# Fitting a minibinder to aminopyrimidine aminohydrolase

The surface this minibinder covers on aminopyrimidine aminohydrolase from Clostridia is mostly helical. Aspartates and glutamates make it acidic, with a few lysines and a patch of nonpolar and aromatic residues among them.

Target sequence: MKFSEVLFSEVKKIWDGYLEHPFVKGIGEGTLDKEKFKNYLIQDYLYLKDYAKVFAMGLVKAETMKEMKFYHESIKGVLDDETAVHVNYLKDFGLSTEEVEAYKSELTTESYTNYMLGIALKGDSKDIAMTIMPCTWSYYYIGKHLYETYKENLKDNFYAPWIEGYASNEFRECAQEWIDYIDDICKDISEVKKEKLKDIFIKSSLYEMEFWNMANK

The binder has 94 residues and starts out facing the target with its first two helices and the loop between them.

Starting binder sequence: SEEQRRANQRAIASLERFVRYAQDGKSGTPAAVFAAQAAYRHARRNIDSADPGTADLYRRLRRLVRAARQGLTPDQLDELVGVYRELKRRLEAQ

Co-folded model of the target and the binder:
Amino acid sequence: MKFSEVLFSEVKKIWDGYLEHPFVKGIGEGTLDKEKFKNYLIQDYLYLKDYAKVFAMGLVKAETMKEMKFYHESIKGVLDDETAVHVNYLKDFGLSTEEVEAYKSELTTESYTNYMLGIALKGDSKDIAMTIMPCTWSYYYIGKHLYETYKENLKDNFYAPWIEGYASNEFRECAQEWIDYIDDICKDISEVKKEKLKDIFIKSSLYEMEFWNMANK
Amino acid sequence: SEEQRRANQRAIASLERFVRYAQDGKSGTPAAVFAAQAAYRHARRNIDSADPGTADLYRRLRRLVRAARQGLTPDQLDELVGVYRELKRRLEAQ
């Protein structure tokens, strides 16, 4: 069984909890309070800056040119592609990126990013991949679910662009490239290392749940 | 190579999706941005090994993707459609 399948089985219950989360359901239904979404975008923008740094640490710890190029492309994906979601919606709220950067990270945001940076500092590229992937992979998991569940009402849904983005073929392919990377780098690892990696993946998934809880306040 | 053919096919599909979004006035939506950036990255990875004509199309594509952040003018949209059609023709012939 591929290690990515083991990882998914470990977190499936947590990620199914994302699908039932009031914030996430509110996106799907088109009923989410726009002020909650605005505050989510501010915190997620601040998160993405540190998330990009975690990818950069992966580049530092990579052992081959192929791996280094993979992390380089992923850093650009975070800095260029993910921020586009925020920039477009932030225009609707009248906020510049400079204004957003002046906001303070909430405790939940700071705790999540500090956890990831701590893993990146202490660990190897496998550890880093484990703390990166719950965010990216679960966003596709959510996007696909919301698209399929609520597609009859998307044209009237303010959040349809968010749903369509994370359900897109391009985002799916990005998530799949990372899944394939994990399966490649984690073959033939010890049972002790497997348990460590599973713990990181689970904990990062729990931090992601807390981020949804924060977003819904 | 087979990997290069698959990469070309994925890039053409992403560019087609981006063109469709841009024609609908939706070039700034997340799905459009992801499609545009996939096409942009393909162009960047392949420009140095491309023949001069294809390299020019990649260069123009990269410029148009950057411009799309602010919304494409009608002339820029026409140029994007032309770039898409010619890249598709060239890459499918390889």

Each mutant is compared with the parent, meaning the best design so far. All structures and outcomes are computed, and none has been confirmed by experiment.

## 1. Arg17Lys/Gly28Asp

Binder Arg17, in helix 1, rests against target Asn169 and forms a salt bridge with Glu170. Gly28, in the binder's loop, makes a backbone hydrogen bond to target Asn88.

The predicted consequence is a gain in binding, and this mutant becomes the parent. Lys17 keeps the salt bridge but leaves Asn169, while Asp28 trades the hydrogen bond for a salt bridge with target Lys91. The new charge pair may explain the gain, though neither mutation is tested alone.

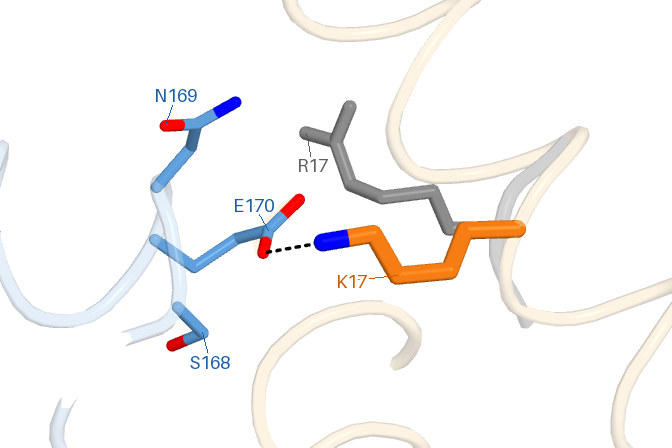
Arg17Lys near target Ser168, Asn169 and Glu170, with the old side chain gray, the new one orange and target residues blue. Dashes in these pictures mark polar contacts in a single prediction; the discussion ignores those that don't recur across predictions.

## 2. Thr29Leu/Ile47Glu

Thr29, in the loop, only grazes target Asn88, and Ile47, in helix 2, has no lasting contact with the target.

The model rates this a better binder, so both mutations carry forward. Leu29 brushes target Asn88 and Pro161, and Glu47 finds no partner. Elsewhere, binder Tyr40 settles against target Lys76, while binder Arg44 loses its salt bridge to target Glu73. These shifts do not clearly explain the improvement.

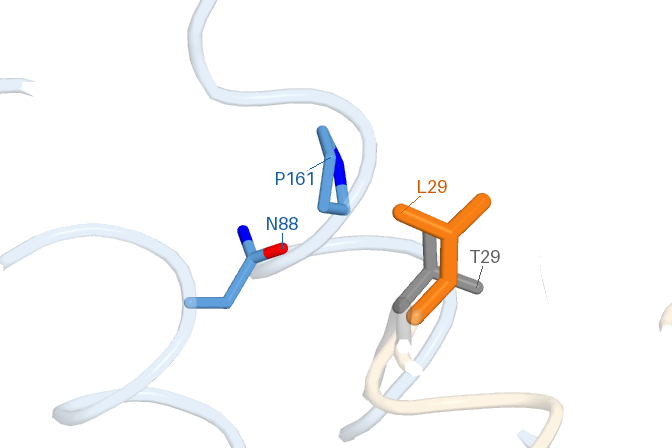
Thr29Leu beside target Asn88 and Pro161.

## 3. Pro30Arg/Ala35Pro

Pro30 begins helix 2 and nestles against target Val85 and Pro161. Ala35, further along, lightly touches target Glu170.

Predicted affinity is severely compromised. Arg30 leaves Val85, lies against target Asn88, Tyr89 and Pro161, and pairs with Asp92. Pro35 presses on Glu170, and salt bridges to target Glu173 and Glu177 disappear. Proline suits the start of a helix but tends to distort the middle, so moving it may unsettle helix 2.

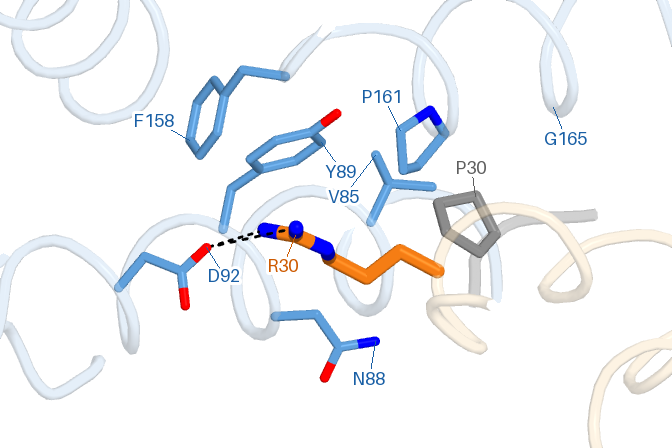
Pro30Arg among target Val85, Asn88, Tyr89, Asp92 and Pro161.

## 4. Arg10His/Gln37Lys

Arg10, in helix 1, lies along target Glu173 and forms a salt bridge with it. Gln37, in helix 2, leans on target Asp81.

With both mutations in place, the binder is predicted to underperform the parent. His10 loses hold of the target, while Lys37 still touches Asp81 without forming a salt bridge. The missing charge pair at position 10 is a plausible cost, but either mutation could contribute.

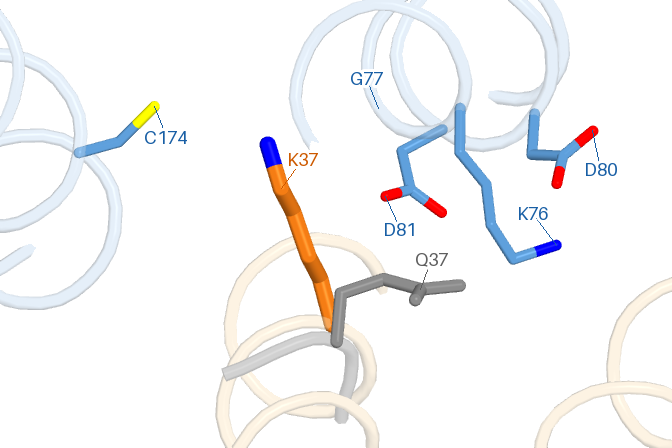
Gln37Lys near target Lys76, Asp80 and Asp81.

## 5. Ala35His

This mutation replaces the helix 2 alanine that just reaches target Glu170.

When it is introduced into the parent, modelled binding is greatly weakened. The binder cannot be placed reliably, so the new contacts are unknown. A histidine ring may need more room than this site offers.

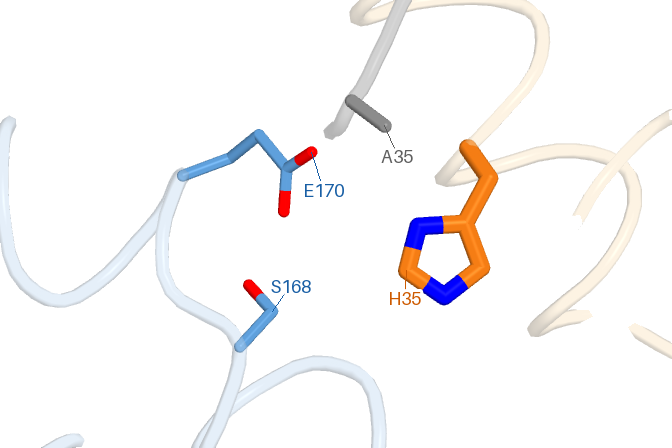
Ala35His beside target Ser168 and Glu170.

## 6. Phe34Tyr/Ala35Gly

Phe34, in helix 2, sits against target Asp81, Gly165, Tyr166 and Phe171. Its neighbor Ala35 skims target Glu170.

Predicted affinity drops sharply, and no dependable complex emerges. Tyrosine may force a hydroxyl into a largely nonpolar site, and glycine may loosen the helix, but their effects cannot be separated here.

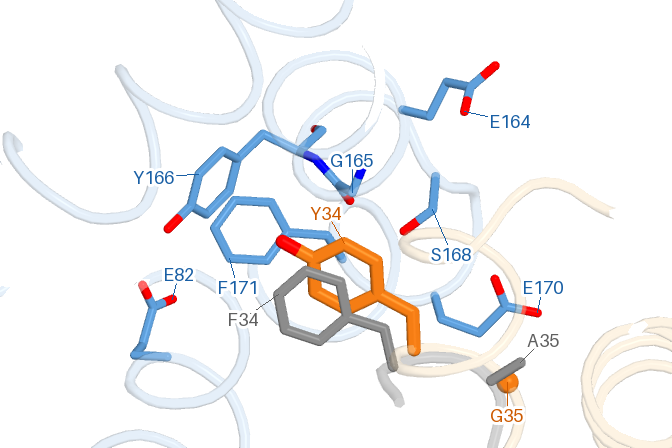
Phe34Tyr/Ala35Gly laid onto the parent's pose, near target Gly165, Tyr166, Glu170 and Phe171.

## 7. Lys17Tyr/Ala35Glu

Both original residues meet target Glu170, Lys17 through a salt bridge and Ala35 only marginally.

The computed result is a large loss of binding, with the binder's position left uncertain. Removing a positive charge and adding a negative one near Glu170 could turn attraction into repulsion. Glutamate may also crowd position 35.

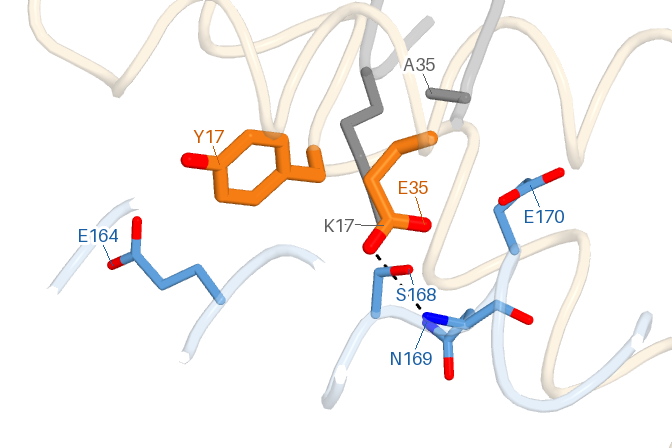
Lys17Tyr/Ala35Glu with target Glu164, Ser168, Asn169 and Glu170.

## 8. Arg41Trp

Arg41, in helix 2, donates a hydrogen bond to the backbone of target Glu73.

The mutant is expected to be a far worse binder, and the model finds no trustworthy arrangement for it. A rigid, neutral tryptophan probably cannot reproduce arginine's flexible reach or its attraction to this acidic area.

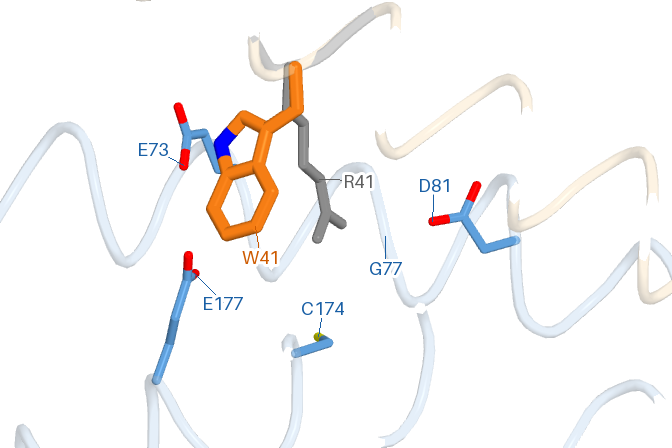
Arg41Trp laid onto the parent's pose, near target Glu73, Asp81 and Glu177.

## 9. Ala35His/Gln37His

In the parent's helix 2, Ala35 grazes target Glu170 and Gln37 rests on target Asp81.

Modelled affinity is badly compromised, leaving no reliable contacts to inspect. Ala35His already causes a large predicted loss alone, so this pair says little about histidine at position 37.

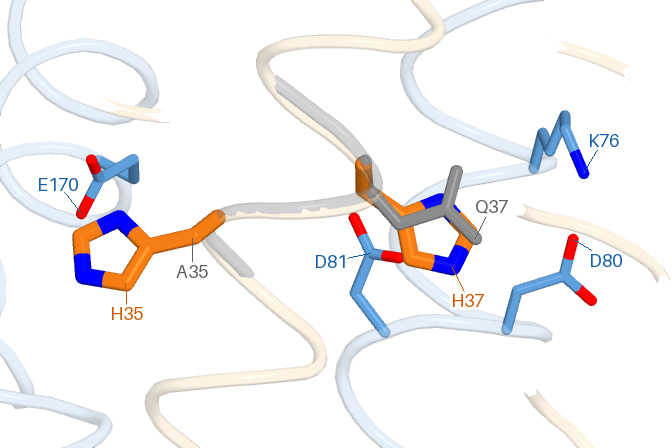
Ala35His/Gln37His laid onto the parent's pose, with target Lys76, Asp80, Asp81 and Glu170.

## 10. Arg66Asp

Arg66 sits in helix 3 and makes no consistent contact with the target.

With aspartate in its place, the binder is predicted to outperform the parent, and it becomes the new parent. Asp66 forms a salt bridge with target Lys76, despite lying near the negative Asp80. Binder Arg69 gains a hydrogen bond to Asp80's backbone, and binder Leu29 and Val33 settle onto target Pro161 and Val85, respectively. Binder Arg10 loses its packing against target Glu173 but keeps the salt bridge.

The charge reversal probably lets helix 3 use Lys76 as an anchor. Even on an acidic surface, the nearest available partner can be positive.

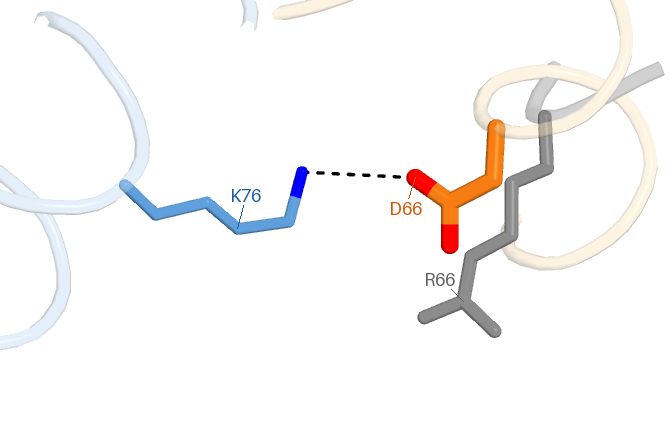
Arg66Asp beside target Lys76.

## 11. Ala35Lys

Ala35 still makes only glancing contact with target Glu170 in the new parent.

Introducing lysine greatly weakens predicted binding. Despite its complementary charge, Lys35 hardly engages Glu170, and binder Lys17 loses its salt bridge there. Binder Asp28 also loses the contacts it makes with target Asn88 in the parent. As with histidine, the added bulk may disturb how the binder sits.

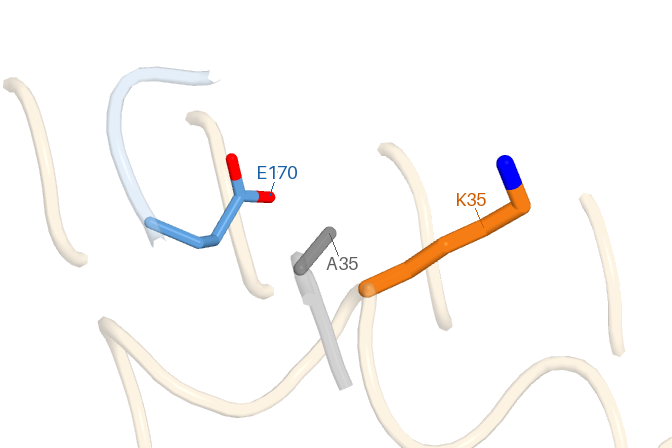
Ala35Lys beside target Glu170.

## 12. Phe34Asn

The ring of Phe34 lies against target Gly165, Tyr166 and Phe171.

Computed affinity falls steeply, and the binder has no well-defined placement. Glycine leaves room for a broad ring to approach the target's backbone and the neighboring aromatics. A small, polar asparagine probably cannot fill that space.

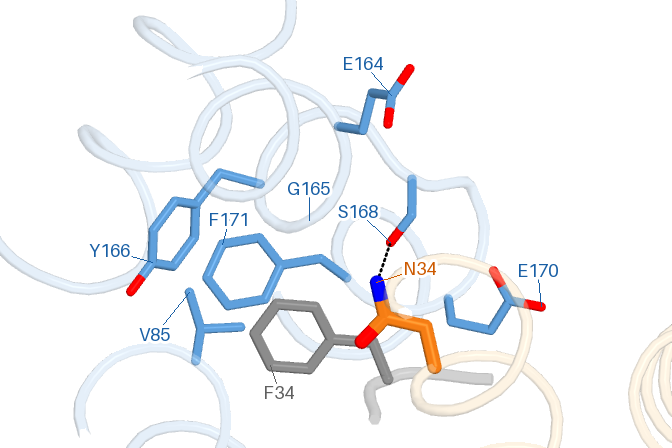
Phe34Asn among target Val85, Gly165, Tyr166 and Phe171.

## 13. Pro30Glu/Gln37Asp

Pro30 contacts target Val85 and Pro161, while Gln37 touches and hydrogen bonds to target Asp81.

The prediction is a heavy loss of binding, with no convincing bound structure. Both mutations are suspects: Glu30 brings charge to a nonpolar contact, and Asp37 would put one acid beside another.

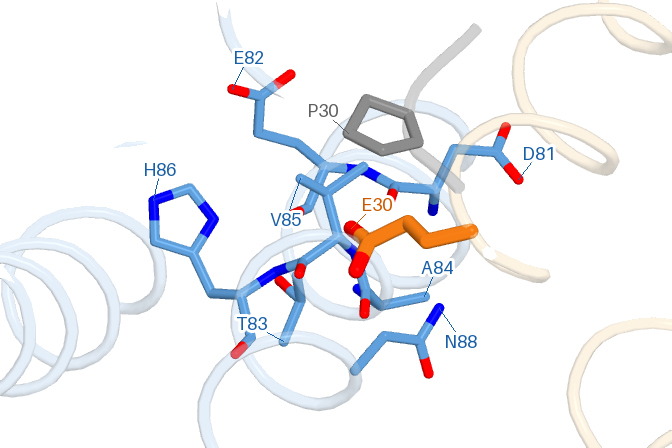
Pro30Glu laid onto the parent's pose, near target Asp81, Val85 and Asn88.

## 14. Gln37Asn

This mutation keeps the amide of Gln37, which hydrogen bonds to target Asp81, but shortens the side chain by one carbon.

The model rates the mutant a worse binder. Asn37 retains both the bond and the packing, but binder Arg41 loses its grip on target Glu73. New packing by binder Phe34 and Arg45 apparently does not compensate. Reaching Asp81 with a shorter side chain may shift helix 2.

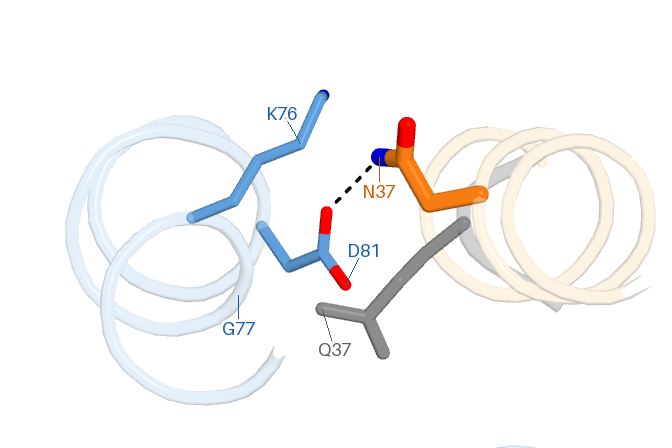
Gln37Asn with target Lys76, Gly77 and Asp81.

## 15. Lys17Glu/Arg69Lys

Lys17 pairs with target Glu170. Arg69, in helix 3, lies near target Lys76, forms a salt bridge with Asp81, and rests on Asp80 while bonding to its backbone.

Predicted affinity is severely reduced, and the complex is too uncertain to read. Glu17 probably repels Glu170, and lysine may not reproduce the contacts of arginine's branched tip. Either could dominate.

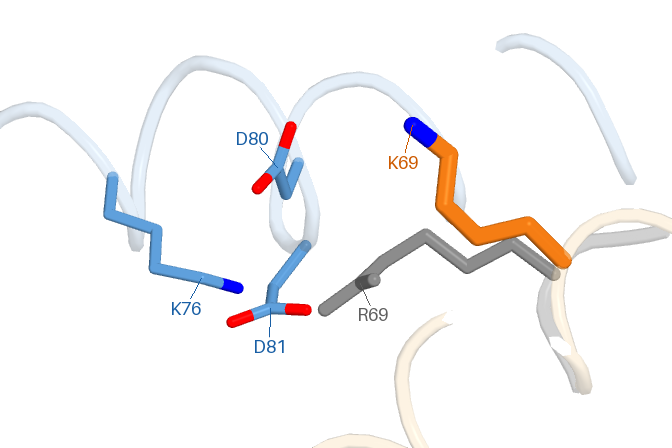
Arg69Lys laid onto the parent's pose, beside target Lys76, Asp80 and Asp81.

## What this target wants from a binder

The best design is mutant 10, which carries Arg17Lys/Gly28Asp/Thr29Leu/Ile47Glu/Arg66Asp and is predicted to bind far better than the start.

Final binder sequence: SEEQRRANQRAIASLEKFVRYAQDGKSDLPAAVFAAQAAYRHARRNEDSADPGTADLYRRLRRLVDAARQGLTPDQLDELVGVYRELKRRLEAQ

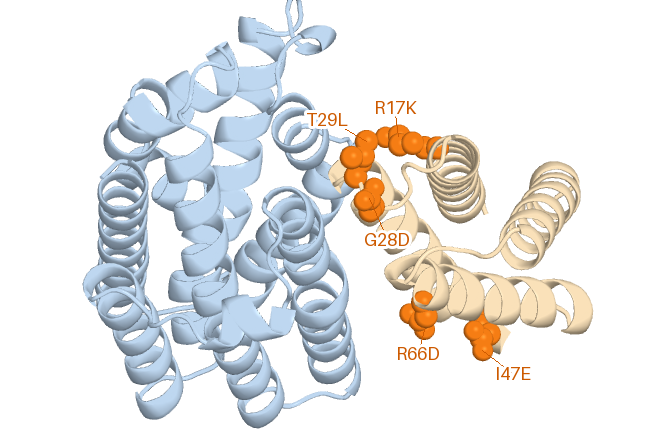
The final complex, with the target pale blue, the binder pale orange and side chains that differ from the start as orange spheres.

The predictions favor a close-fitting helix 2, with Pro30 against target Val85 and Pro161, and the nonpolar ring of Phe34 against target Gly165, Tyr166 and Phe171. Glutamine at binder position 37 is preferred to the shorter asparagine for reaching target Asp81. Position 35 favors alanine, probably because it is both small and a good helix former. Every mutant replacing it fares far worse, although only histidine and lysine are tested alone.

Around this center, the predictions favor locally matched charges. Binder Arg10 pairs with target Glu173, Lys17 with target Glu170, Arg45 with target Glu73 and Glu177, and Arg69 with target Asp81, while binder Arg41 holds the backbone of Glu73. Binder position 66 favors an acid facing target Lys76, the only gain traced to a single mutation.

The modelled losses argue against bulk at binder position 35, a small polar residue at 34 and tryptophan at 41. Less directly, the paired mutations warn against helix breakers within helix 2 and acids at positions 17, 30 and 37.